# Substitutions in a minibinder against a DUF3293 protein

The target is a DUF3293 domain-containing protein from Pseudomonadota.

Target sequence: MAISTAIADDLVDSYRRAIYQIDSGSESIALRIDQFSRSLSNLLSELKCTRAAIISAYNPYSQQLSHDENETAHQSLHTLLIHRSYPILECINLDPSGYWPVEKSFFVAGLDFDTAKFFGEQYAQNAILWIDEDAIPRLVLLR

Starting binder sequence: QEEPPVGVHGYAFIPNAEMARLIAEKRAYLAANPDLGEALRAFLELYIRVLQRKLDRREAAEQ

This is the structural model for those sequences.
């Protein structure tokens, strides 16, 4: 049985092709959906966490915002995460074709799945990436 | 060599009626949730302003 979503297939395909690049301070960790990452596994171990998500506040519901509006949204999410005491790292979402501008996001460690979905939904996002102990990032559609 | 349409690839079109519904939904959510915290409230207010500006521009262009 195929499950239909409100999100266009082209948009979902673009999420799946993107590279999600985490700035861990000492290195840049490049992630792809559905692909194991040793570097991600090591990062989770270093942080003593088994769960994480990549969450963006950029271009809510794929509506293009200005650069300043997107930076404001990014800072709002940053402030919310810090106030909730989550460990975070800066992340960027790259389109390898170069068609789409870079989007800022956060790698957020130590949160449960329902909380990750809630944050994505509150920031009007179509999707988040979910990461558990197997260190394979998975696309989670919120609509 | 195929070039993507401007403003379409990676972005979504929202019809005017749906945009108005989203604005109303977010306003109602803000009213129902006074304990959201400053950061999230500021984001939702920004998002409402952006959508309202887009809707106003579209309705003006249709006249």
């Amino acid at each position: 049985m195929a499950i239909s979503t409100a999100i266009a297939d082209d948009l979902v395909d673009s999420y799946r092709r993107a590279i999600y690049q985490i700035d861990s301070g000492s290195e840049s960790i490049a992630l792809r959906i559905d692909q194991f990452s040793r570097s991600l596994s090591n990062l989770l171990s270093e942080l003593k966490c088994t769960r994480a998500a990549i969450i963006s506040a950029y271009n809510p519901y794929s509506q293009q915002l200005s650069h300043d509006e997107n930076e404001t949204a990014h800072q709002s999410l940053h402030t919310l995460l810090i106030h909730r005491s989550y460990p975070i790292l800066e992340c960027i979402n790259l389109d390898p074709s170069g068609y789409w501008p870079v989007e800022k996001s956060f790698f957020v460690a130590g949160l449960d799945f329902d909380t990750a979905k809630f944050f994505g939904e509150q920031y009007a996002q179509n999707a988040i990436l979910w990461i558990d102990e197997d260190a394979i990032p998975r696309l989670v559609l919120l609509r | 060599q195929e070039e993507p349409p401007v403003g379409v690839h990676g972005y979504a079109f929202i019809p005017n009626a749906e945009m108005a519904r989203l604005i109303a939904e977010k306003r109602a959510y803000l009213a129902a949730n006074p304990d959201l915290g400053e950061a999230l409230r500021a984001f939702l207010e920004l998002y409402i302003r952006v959508l309202q500006r887009k809707l106003d521009r579209r309705e003006a262009a249709e006249q």

All structures and binding effects here are model predictions, and experiments might show something different.

## Trial 1: V8→T

The starting binder, our initial reference, has no reliable docking position, so its contacts are unknown. What happens when its loop residue V8 becomes threonine?

Prediction: The design ranks about the same, and V8 stays. Adding a hydroxyl at similar size leaves the docking uncertain.

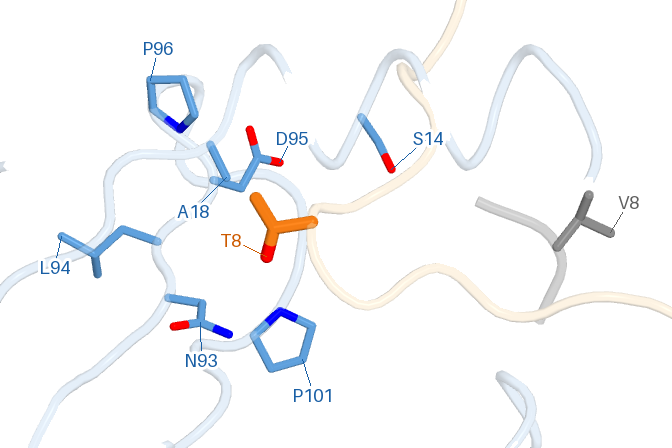
V8→T near target S14, D95 and P101, with the old binder overlaid on the new pose (old side chain gray, new orange, target residues blue). The close-ups each come from a single predicted structure, whose polar contacts are dashed; the discussion ignores those that don't recur across predictions.

## Trial 2: A12→P

Binder A12 is a loop residue with no established partner. Does proline, which restricts the backbone, make a difference?

Prediction: Predicted binding is essentially unchanged, so alanine remains. The binder still has no dependable placement.

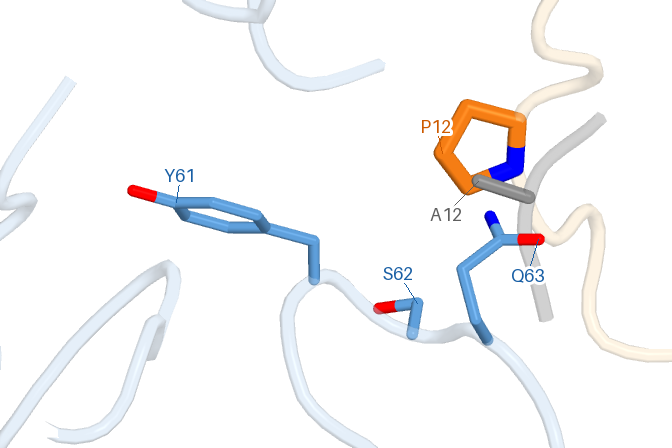
A12→P beside target Y61, S62 and Q63.

## Trial 3: L40→A

L40 lies in the binder's second helix, its contacts undefined. What follows from trimming it to alanine?

Prediction: Predicted affinity falls, and leucine is retained. Neither version docks reliably, so lost hydrophobic packing is only a possible explanation.

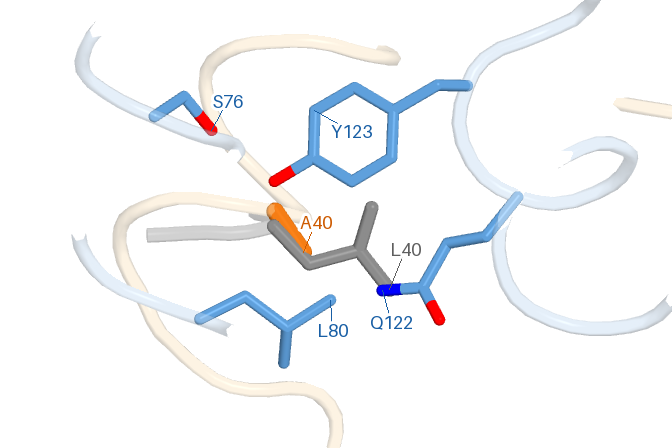
L40→A with target S76, L80, Q122 and Y123.

## Trial 4: P4→E

No contact can be assigned to binder loop residue P4. How does a flexible, negatively charged glutamate compare?

Prediction: It ranks level with the reference and is not adopted. The binding position remains unresolved.

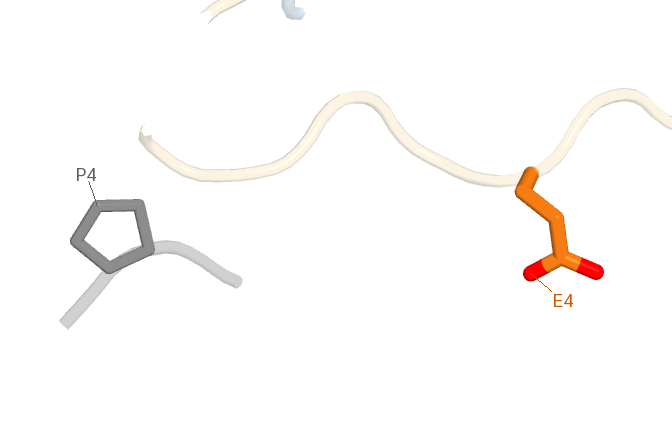
P4→E, with the old binder overlaid on the new pose and no target residue near enough to draw.

## Trial 5: E2→Y

Binder E2 is another loop residue without known partners. What if aromatic tyrosine replaces this acid?

Prediction: Predicted affinity holds about steady, and E2 stays. The tyrosine finds no lasting hold on the target, which may be why it matters little.

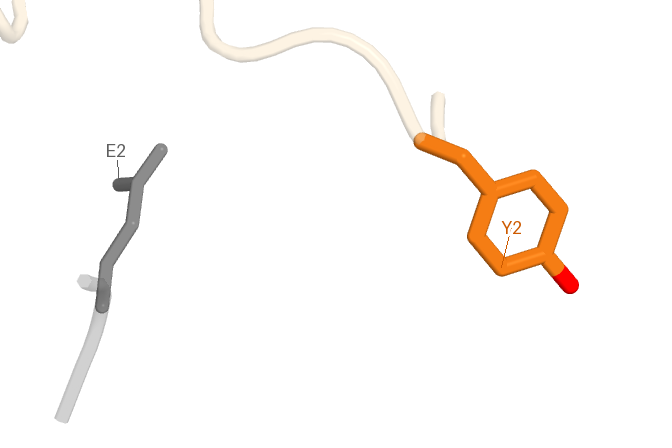
E2→Y, with the old binder overlaid on the new pose and no target residue within drawing range.

## Trial 6: Y11→F

The contacts of binder loop residue Y11 are uncertain. Does removing its hydroxyl matter?

Prediction: The ranking hardly moves, so tyrosine is kept. The modelled complex stays too uncertain to reveal what either ring does.

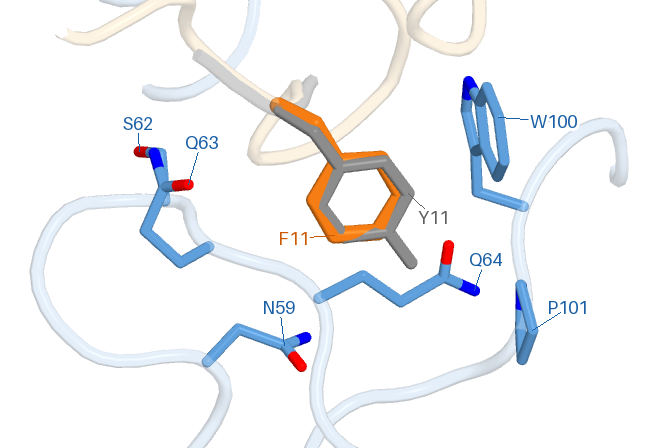
Y11→F among target N59, Q64 and W100.

## Trial 7: P4→R

Binder P4 still has no defined partner. How does a positively charged arginine fare in this loop?

Prediction: The variant is expected to bind much like the reference, which stands. Neither charge at this position settles the docking.

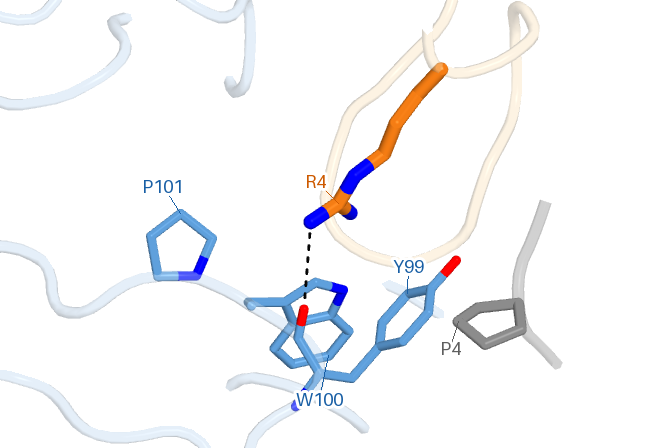
P4→R near target Y99, W100 and P101, with the old binder overlaid on the new pose.

## Trial 8: L22→I

L22, with no assignable contacts, sits in the binder's first helix. What does its isomer isoleucine do?

Prediction: Predicted binding is far stronger, and this design becomes the reference. The binder now has a defined placement, with I22 against target Y61. Branching closer to the backbone may fit that ring better or adjust how the binder's helices pack.

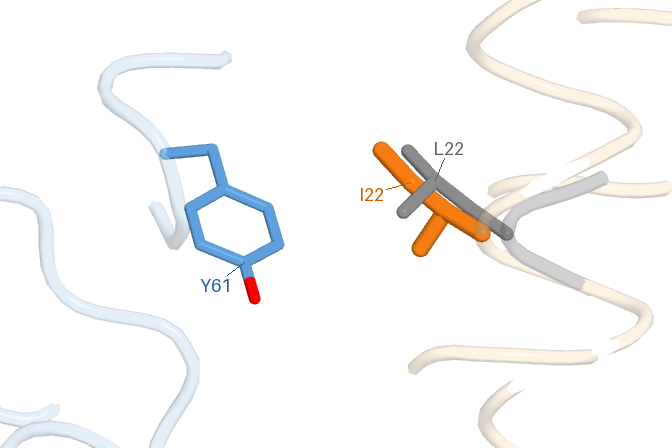
L22→I next to target Y61.

## Trial 9: K54→R

In the binder's second helix, K54 hydrogen-bonds to the backbone of target Q64. Does arginine, also positive, behave differently?

Prediction: It ranks far better, and R54 joins I22 in the reference. The Q64 bond persists, while binder V50 loses contact with target L65. Arginine's broad guanidinium group might offer better bonding geometry, but the contacts alone do not explain the gain.

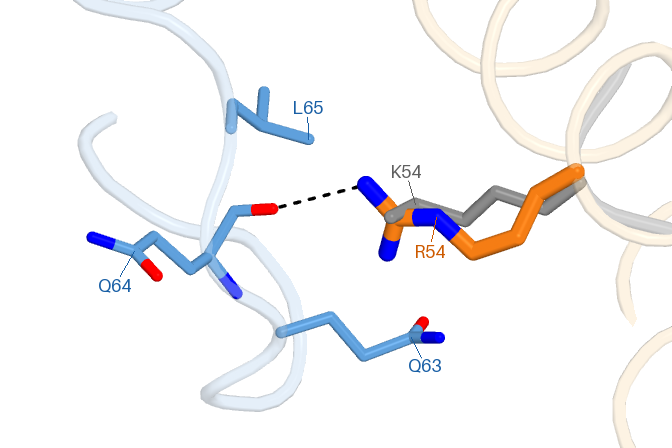
K54→R with target Q63, Q64 and L65.

## Trial 10: L40→Y

Binder L40, in the second helix, now rests against target Q122 and Y123. What comes of placing tyrosine there?

Prediction: Predicted affinity falls sharply, so L40 stays. Tyrosine keeps both partners and hydrogen-bonds to the side chain and backbone of target Q122, while binder A12 and R54 gain bonds to target Q63. However, binder Y29 loses its bond to target Q122, and binder K26 loses its bond and packing with target Y61. The larger ring probably makes its contacts at the expense of existing ones.

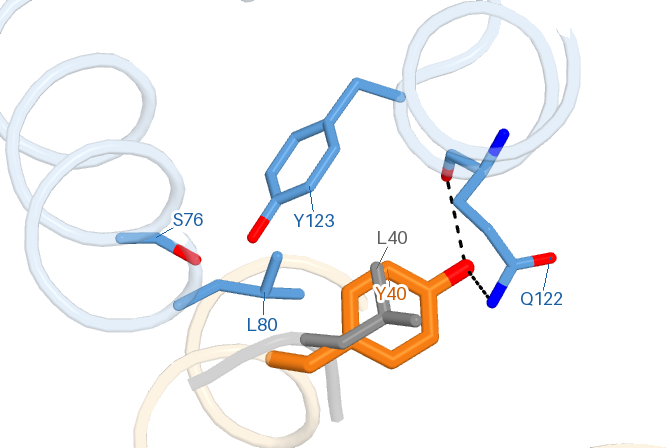
L40→Y among target S76, L80, Q122 and Y123.

## Trial 11: A39→L

A39 in the binder's second helix touches target S76 and T79, and its backbone hydrogen-bonds to that serine. How does leucine compare?

Prediction: This is expected to be a much weaker binder, and alanine remains. The docking becomes unreliable, suggesting too little room for a bulky side chain.

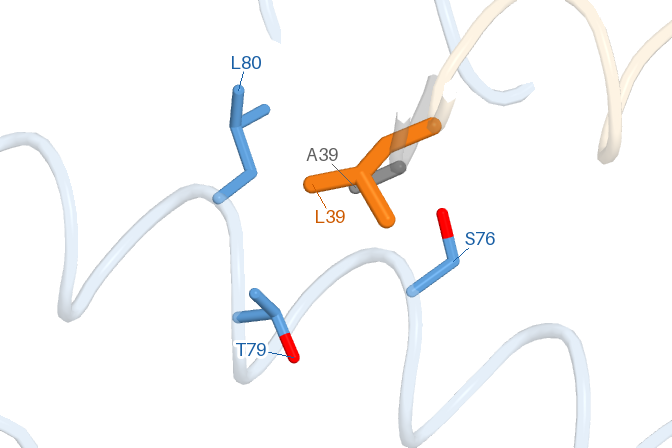
A39→L facing target S76, T79 and L80.

## Trial 12: F43→M

Binder F43, in the second helix, nestles among target P60, A73 and Y123. What is the effect of flexible methionine?

Prediction: The design ranks far worse and is dropped. It has no trustworthy placement, so the ring may help anchor the binder.

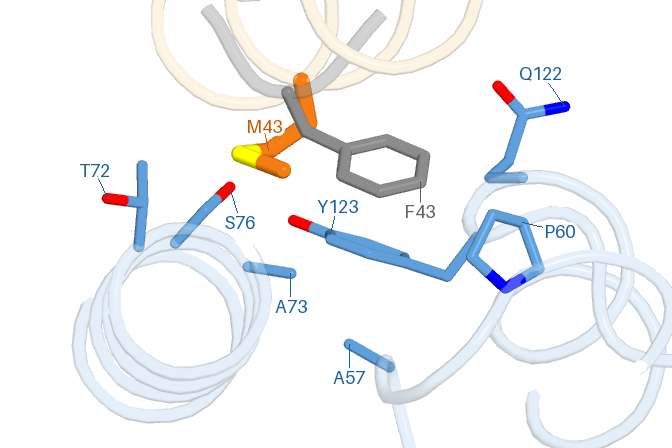
F43→M with target P60, A73 and Y123.

## Trial 13: I22→F

I22 in the binder's first helix leans on target Y61. What if phenylalanine meets that ring instead?

Prediction: Predicted binding is much weaker, and I22 is kept. F22 still touches target Y61, but hydrogen bonds from binder K26 to target Y61 and binder Y47 to target Q63 disappear. Other contacts form with target Q63 and L65 without compensating. Since leucine also trails isoleucine, shape seems to matter more than hydrophobicity alone.

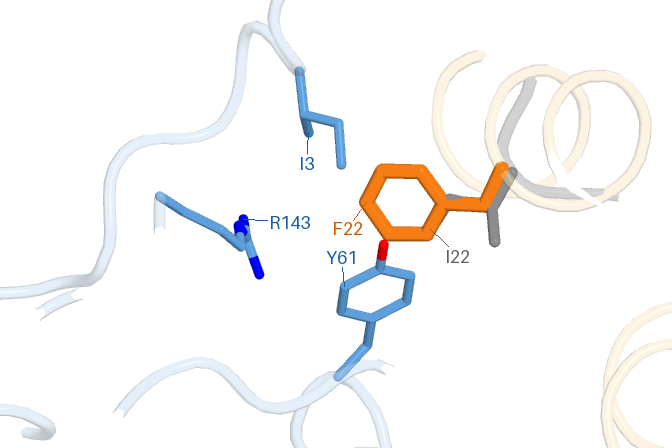
I22→F near target I3, Y61 and R143.

## Trial 14: A39→M

Binder A39 lies against target S76 and T79. How does unbranched methionine fare at this second-helix position?

Prediction: Predicted affinity falls steeply, leaving the reference unchanged. Methionine preserves both contacts and the backbone bond, so these offer no explanation. Together with leucine, it suggests a preference for a small residue where the helices meet.

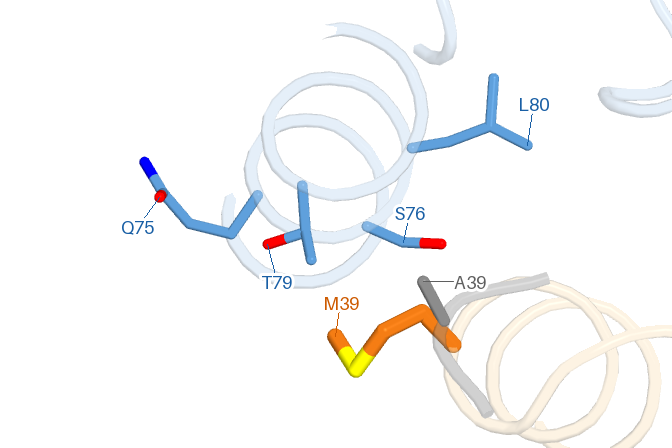
A39→M beside target Q75, S76, T79 and L80.

## Trial 15: Y47→F

Y47 in the binder's second helix contacts target P60, Y61 and A124 and hydrogen-bonds to target Q63. What happens without its hydroxyl?

Prediction: The design ranks better, and F47 enters the reference. The ring keeps its packing but gives up the hydrogen bond, and binder V50 loses contact with target E69. Target Q63 now bonds to binder R54 and the binder's A12 backbone. Phenylalanine may suit this largely nonpolar patch while freeing the glutamine, though the same new bonds accompany worse rankings in trials 10 and 13.

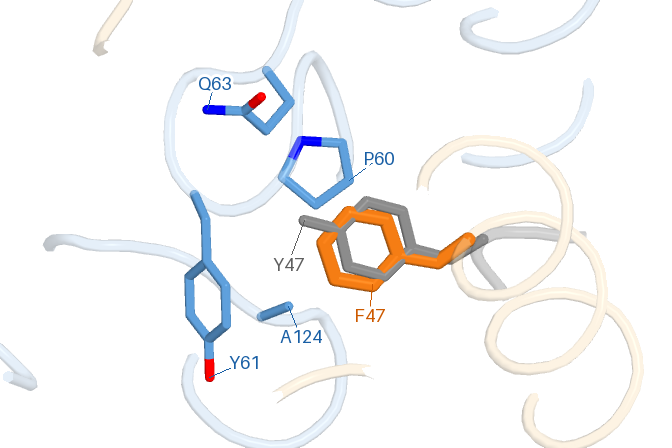
Y47→F with target P60, Y61, Q63 and A124.

## Trial 16: F43→L

Binder F43, a helical turn from F47, still meets target P60, A73 and Y123. What does leucine do there?

Prediction: A far weaker binder is expected, so F43 stays. Leucine reaches target A73 and Y123 but not P60. Binder L40 and L46 lose target L80 and T72 respectively, although binder L51 gains target Q63. The smaller side chain may underfill the site and shift the helix.

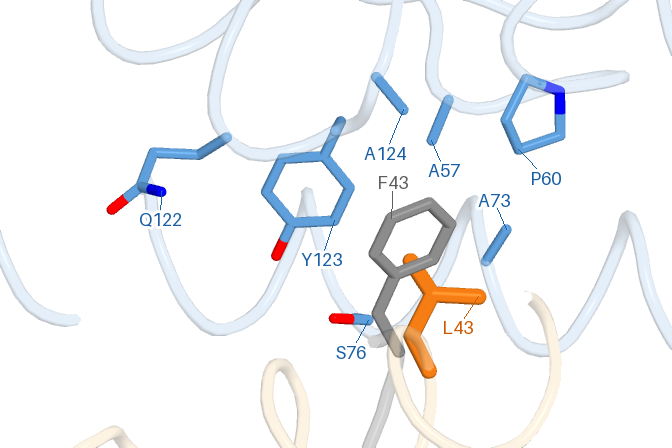
F43→L among target A57, P60, A73 and Y123.

## Trial 17: F43→M

With F47 present, how does methionine compare with binder F43, whose ring lies against target P60, A73 and Y123?

Prediction: It again ranks far worse and is discarded. Methionine keeps those partners and adds target S76, and binder F47 gains target Q63, but binder L40 loses target L80. Touching the same residues apparently cannot replace the fit of a flat, rigid ring.

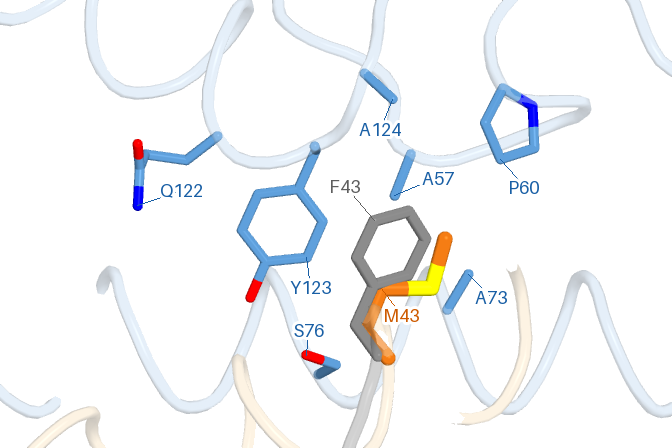
F43→M beside target P60, A73, S76 and Y123.

## Trial 18: F43→I

What if binder F43, spanning target P60, A73 and Y123, becomes β-branched isoleucine?

Prediction: Predicted binding is far weaker, and phenylalanine remains. Isoleucine contacts target T72, A73, S76 and Y123 but misses P60. Binder F47 gains target Q63, while binder A39, L40 and L46 lose target T79, L80 and T72 respectively. The aromatic ring probably seats the helix better than any of these nonaromatic replacements.

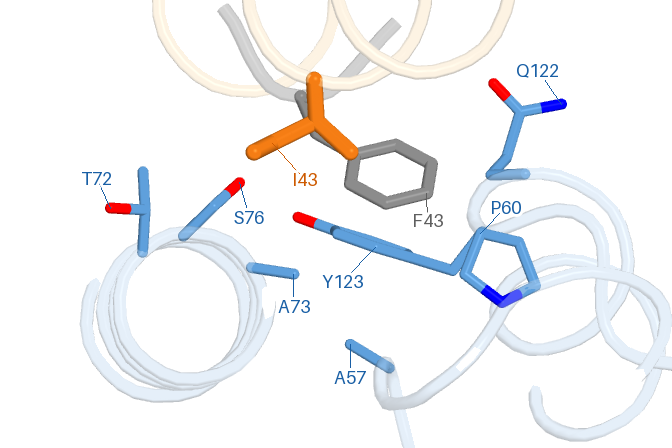
F43→I with target P60, T72, A73, S76 and Y123.

## What does this target want from a binder?

The best design overall carries L22→I, Y47→F and K54→R. It ranks far better than the start, and its interface is modelled with confidence.

Final binder sequence: QEEPPVGVHGYAFIPNAEMARIIAEKRAYLAANPDLGEALRAFLELFIRVLQRRLDRREAAEQ

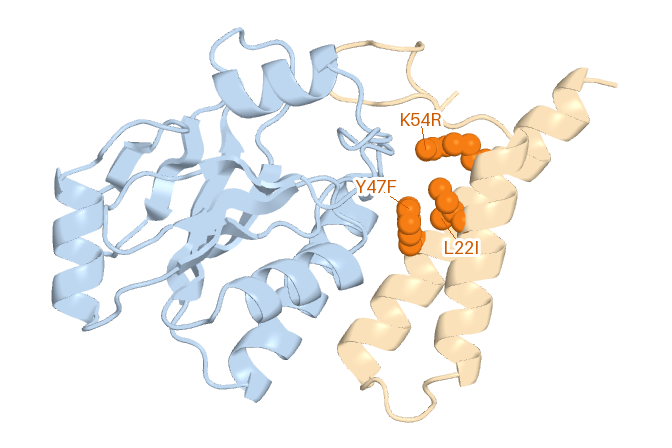
The final complex, with the target pale blue, the binder pale orange and the substituted side chains as orange spheres.

The predictions favor a closely fitted hydrophobic face on the binder's second helix: small A39 against target S76 and T79, leucine at 40 against target L80, Q122 and Y123, and phenylalanines at 43 and 47 around target P60. In the first helix, they favor isoleucine at 22 against target Y61.

Polar contacts surround this core. Arginine is favored over lysine at binder position 54, bonding to target Q63 and the Q64 backbone. Binder K26 and Y29 hydrogen-bond to target Y61 and Q122, and binder E18 and R53 form salt bridges with target R143 and E69, though no trial substitutes these four binder residues. Binder loop residues H9 and Y11 meet target W100, but loop substitutions are compared only while docking is uncertain, so preferences there remain open.

The predictions argue against bulk at binder position 39, alanine or tyrosine at 40, leucine or phenylalanine at 22, and losing the ring at 43. Here, fit appears to count for more than added hydrogen bonds.